Client: The target is the toxin RelE from Chitinophaga, possibly just one domain of it. How can a nanobody suit a surface that mixes acidic, basic and oily side chains?

Target sequence: MTKQNIPIFGARKIDAVTGRIPVRQLSINGIGQLDAFEADLKDTTYLPEYRTLLTYINFYAENGTLPPNKMKDITPGKATVKEYEFRTKHLRVYAIHGKEGKLILLCGYKNTQEKDIRKFRSLKERYFESLQ

Starting nanobody: QVQLVESGGALVQPGGSLRLSCAASGFTISDYRMRWYRQAPGKEREWVAGMQDDGSIKSYEDSVKGRFTISRDDARNTVYLQMNSLKPEDTAVYYCNVFDIDFYWGQGTQVTVSS

Consultant: It has to cover the oily patches without stranding charges or pressing like charges together. All structures and binding effects here are predictions from assessing modelled interfaces, not measurements. Numbering is sequential along each chain, not an antibody scheme. Each design mutates the parent sequence, the best nanobody so far.

Client: What does F99→E in CDR3 do?

Consultant: Predicted binding is about the same, so the parent stays. Phenylalanine rests against target I31, whereas glutamate forms a salt bridge with target K119. Binder D100 loses its own bridge to that lysine, so the mutation may just relocate an ion pair.

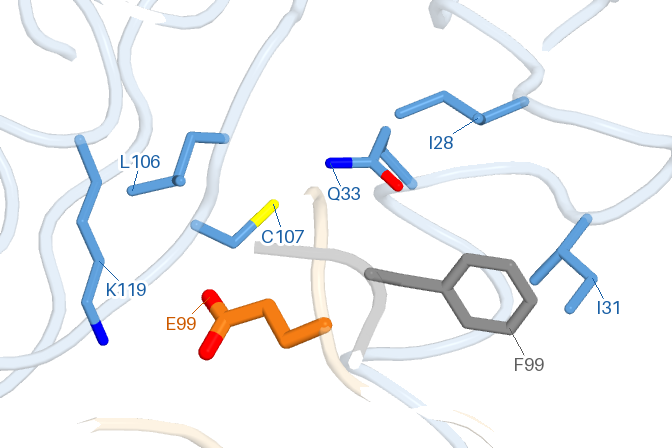
F99→E near target I31 and K119, with the old side chain gray, the new one orange and target residues blue. Only one of the repeated predictions is pictured each time, with dashes for its possible hydrogen bonds; a bond that most other predictions lack is treated as absent in the text.

Client: And D102→N, in the same loop?

Consultant: That is a predicted gain, and it becomes the parent sequence. Aspartate pairs with target R126, while neutral asparagine has no lasting partner. The contacts don't explain the improvement, but that salt bridge appears dispensable.

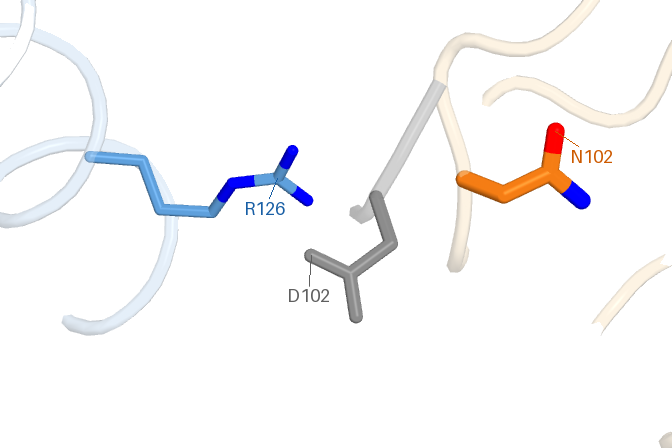
D102→N beside target R126.

Client: What about D53→E in CDR2 with F103→Y in CDR3?

Consultant: No real change is expected, and neither is kept. The longer acid switches from target K115 to K119 but approaches the like charge of target D116. Tyrosine retains phenylalanine's contact with target I28 and backbone hydrogen bond to N29, while losing P7, L123 and R126.

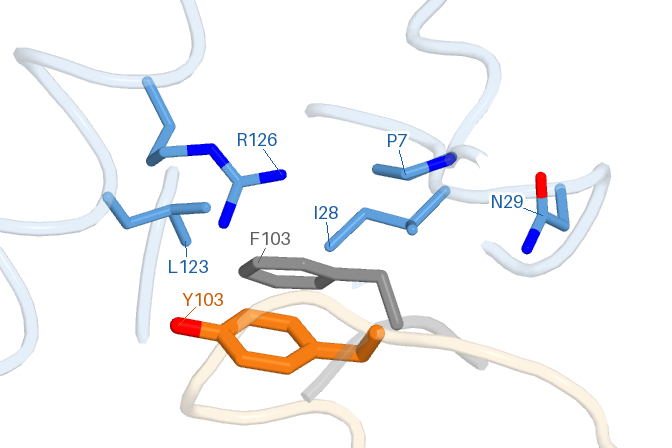
F103→Y among target P7, I28, N29, L123 and R126.

Client: How does F103→N fare?

Consultant: It is expected to be a weaker binder and is dropped. No reliable bound arrangement emerges, so its contacts are unknown. A small polar amide probably cannot replace a ring against the oily side chains of target P7, I28 and L123.

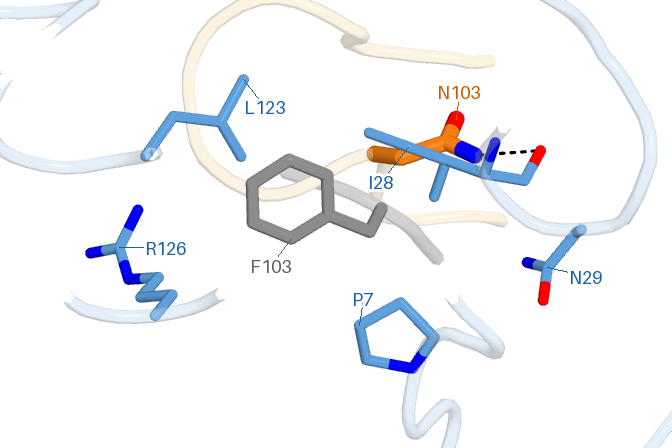
F103→N with target P7, I28 and L123.

Client: Take R33→I in CDR1 together with D53→S.

Consultant: The predicted loss is large, with the placement uncertain, so both are discarded. In the parent, R33 hydrogen-bonds to the backbone of target C107 and D53 pairs with target K115. Isoleucine's side chain cannot donate that bond and serine has no charge, but either mutation could be responsible.

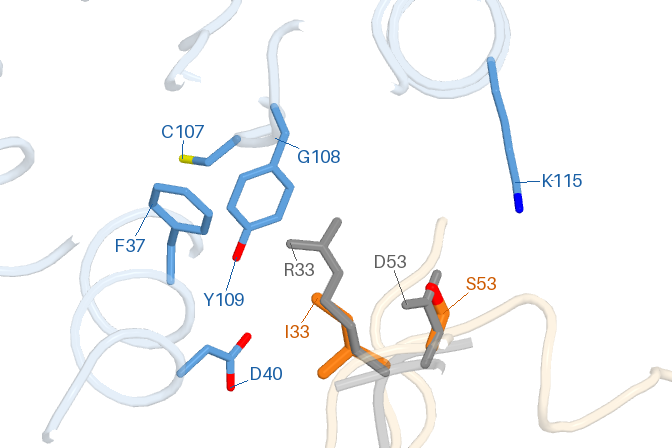
R33→I and D53→S near target C107 and K115.

Client: Suppose F103→Y comes with neighboring Y104→F.

Consultant: Binding is predicted to hold level, leaving the parent in place. Y103 keeps target P7, I28, L123 and the backbone bond to N29, suggesting either ring serves. Position 104 goes from grazing target N5 and R126 to grazing N29. Elsewhere, binder K65 gains contact with target D43, while binder Q52 and W105 lose hydrogen bonds.

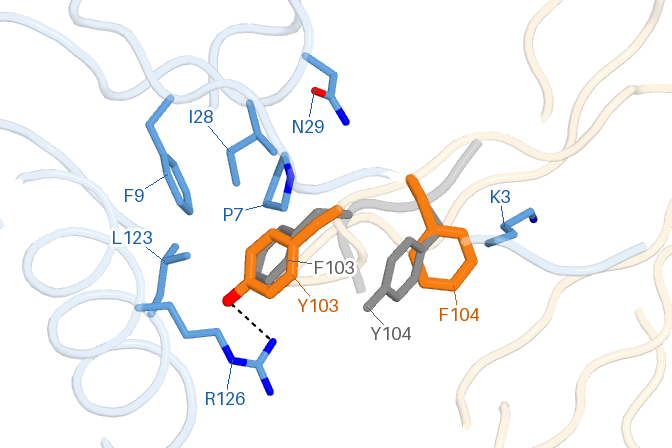
F103→Y and Y104→F around target P7, I28, N29 and L123.

Client: What happens with F99→R?

Consultant: This is expected to be a much weaker binder and is set aside. F99 lies against target A36 in this parent, and arginine yields no dependable model of the complex. Since glutamate was tolerated, the trouble may be arginine's length or positive charge rather than the missing ring.

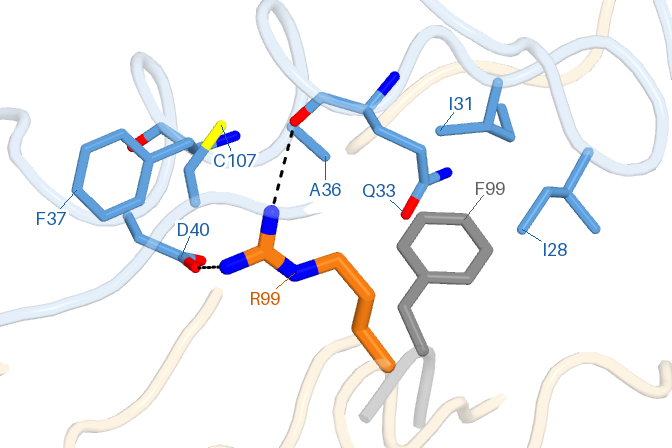
F99→R near target I31, A36 and D40.

Client: And R33→K?

Consultant: The prediction is essentially unchanged, so arginine stays. Lysine preserves the hydrogen bond to the backbone of target C107 and adds a salt bridge with target D40, while binder W105 loses contact with target N29. Either basic side chain seems able to donate that backbone bond.

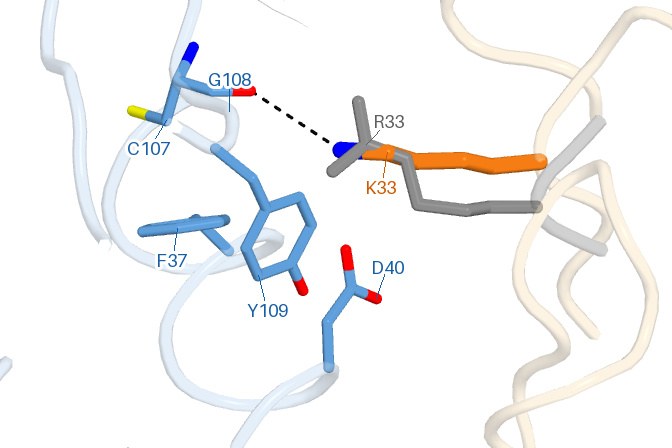
R33→K beside target D40 and C107.

Client: How about F99→V?

Consultant: Neither gain nor loss is predicted, and it isn't adopted. The smaller valine gives up target A36 and only brushes Q33, and binder W105 loses its backbone bond to target N5. Again the ring at 99 looks optional.

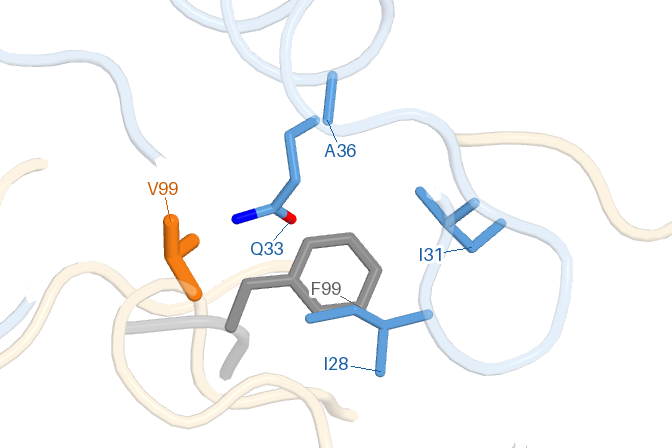
F99→V near target Q33 and A36.

Client: What does I57→L do in CDR2?

Consultant: Expected binding stays much the same, as does the parent. Isoleucine touches target T44; leucine reaches Y46 as well, and binder D100 gains contact with target K119. These similarly sized hydrophobic side chains seem interchangeable here.

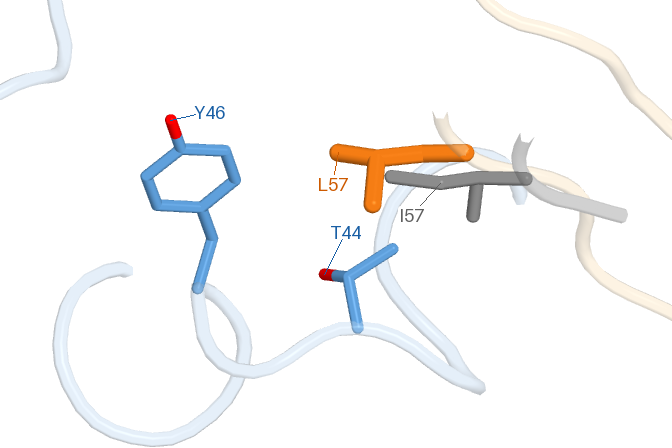
I57→L against target T44 and Y46.

Client: Consider M34→S in CDR1 with D53→E.

Consultant: The pair is expected to make a stronger binder, and both carry forward. Neither residue at 34 steadily touches the target. Glutamate loses the bridge to target K115 and sits near acidic D116, while binder D100 gains contact with target K119 and W105 loses its bond to target N5. These contacts offer no clear explanation, and neither mutation is tested alone.

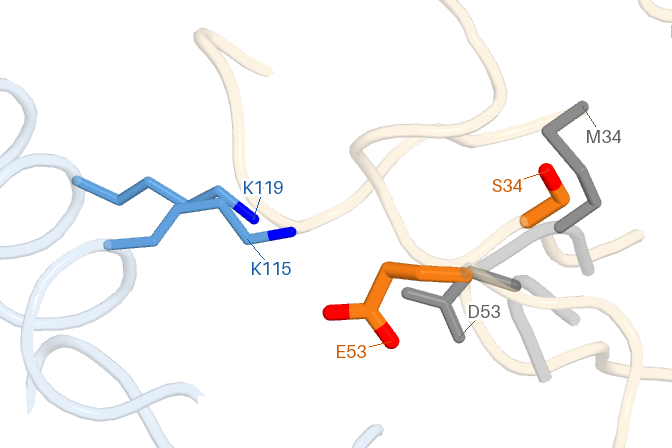
D53→E and M34→S, with target K115 and K119.

Client: What of I29→V in CDR1, Q52→S in CDR2 and I101→G in CDR3?

Consultant: Together they give a predicted gain and form the new parent. Position 29 has no steady target contact before or after. Serine gives up glutamine's hydrogen bond and packing with target Y109, and binder Y104 leaves target P7. Glycine skims target L123 and R126, where isoleucine had no stable partner. Smaller residues may let the loops settle differently, but the credit cannot be divided.

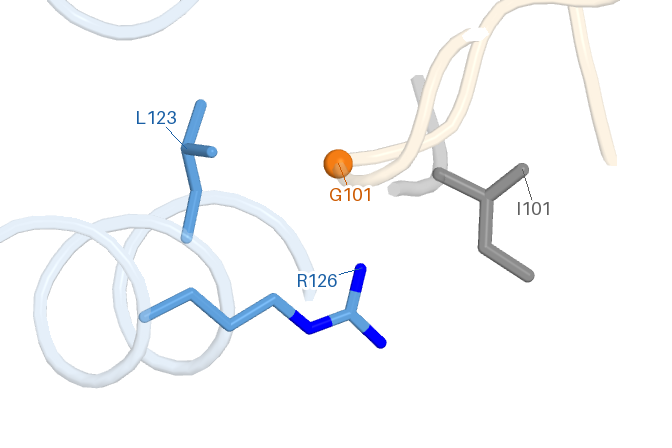
I101→G near target L123 and R126.

Client: And Y32→H in CDR1, with I57→Y and G101→P?

Consultant: A loss is predicted, so none is retained. Histidine hydrogen-bonds to target K119, where tyrosine lay against it. Y57 keeps target Y46 but trades Y109 for T44, and proline settles against target L123. Binder S59 loses packing with target D40, though binder D62 escapes the like charge of target D43. Added bulk or loop stiffness could be the cost, but no single cause is isolated.

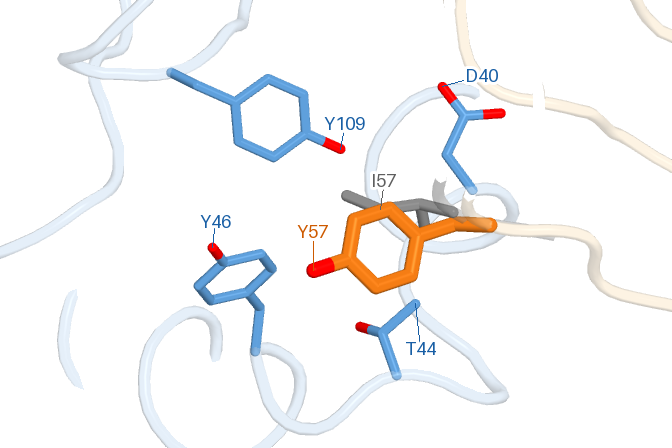
I57→Y among target D40, T44, Y46 and Y109.

Client: How does R35→L in CDR1 turn out?

Consultant: A much weaker binder is expected, with no trustworthy binding geometry, and arginine is kept. R35 lies along target A36 and forms a salt bridge with D40. Leucine offers a greasy surface but no charge, probably leaving that acid poorly compensated.

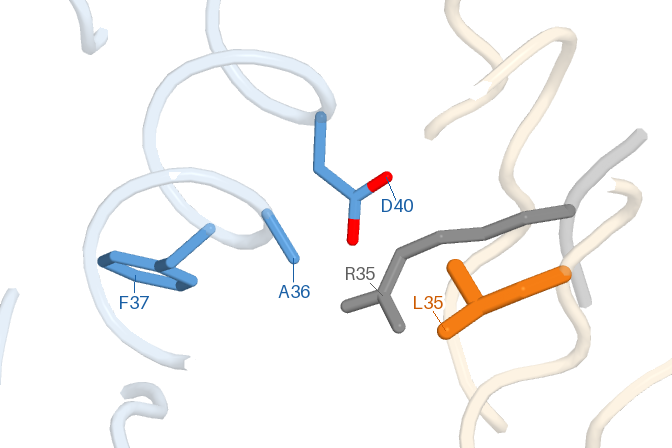
R35→L near target A36, F37 and D40.

Client: What about G50→F in CDR2?

Consultant: It brings a large predicted loss and is rejected. Glycine just grazes target D40, whereas the ring presses against it. Binder R35, I57 and S59 lose packing with target A36, Y109 and D40 respectively, although binder K65 gains contact with target D43. The ring likely wedges the surfaces apart.

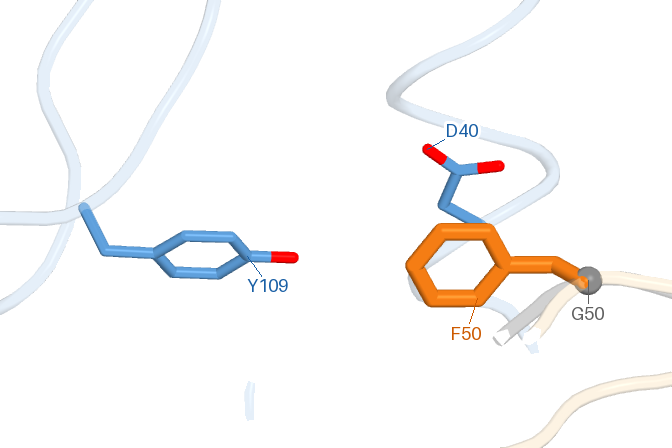
G50→F beside target D40 and Y109.

Client: And R33→K on the present parent?

Consultant: Here it is expected to be a stronger binder, and it is kept. Lysine preserves the bond to the backbone of target C107 and exchanges arginine's salt bridge with D116 for packing against F37. Binder F99 loses contact with target L106. As the same mutation was neutral earlier, its value probably depends on the intervening changes.

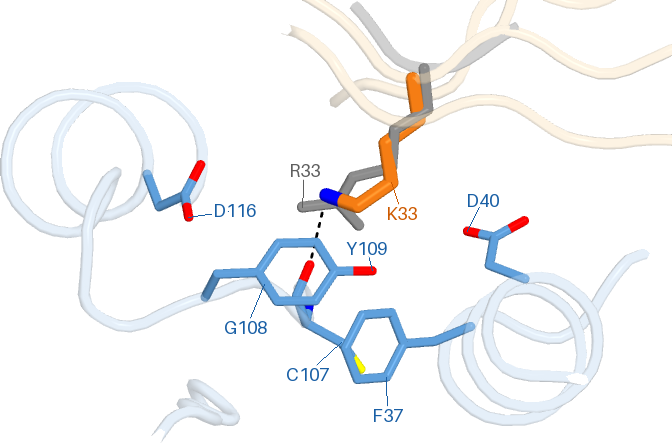
R33→K among target F37, C107 and D116.

Client: Which design is best overall?

Consultant: That last one, carrying I29→V, R33→K, M34→S, Q52→S, D53→E, I101→G and D102→N. It is expected to be a much stronger binder than the start, and its interface is modelled with confidence.

Final nanobody: QVQLVESGGALVQPGGSLRLSCAASGFTVSDYKSRWYRQAPGKEREWVAGMSEDGSIKSYEDSVKGRFTISRDDARNTVYLQMNSLKPEDTAVYYCNVFDGNFYWGQGTQVTVSS

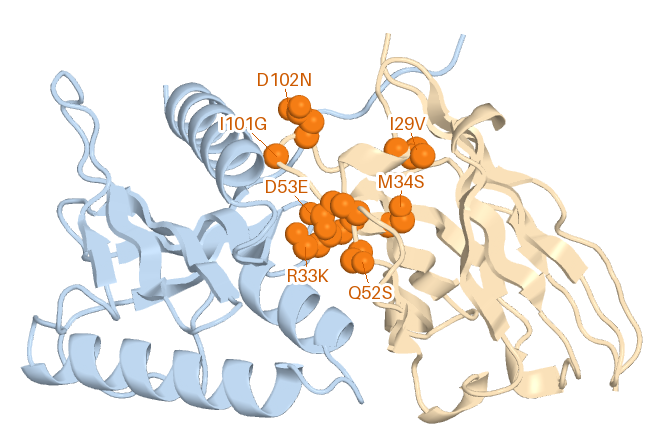
The final complex, with the target pale blue, the binder pale orange and side chains that differ from the start as orange spheres.

Client: So what does this target want from a binder?

Consultant: The predictions favor arginine at binder 35 facing target D40, with glycine at 50 leaving room beside that acid. They favor a basic hydrogen-bond donor at 33 for the backbone of target C107, lysine in the final setting. Position 103 suits an aromatic ring against target I28, and 57 a medium hydrophobic side chain by target Y46.

Around these, binder Y37 and W105 cover target I31, W47 lies against target A39 and K42, and binder D62 and K65 pair with target K42 and D43, though none of these binder residues is varied.

The predictions disfavor leucine at 35, a bulky ring at 50, arginine at 99, asparagine at 103, and removing the charges at 33 and 53 together. Not every salt bridge deserves protecting: those to target R126 and D116 disappear in designs predicted to bind more strongly.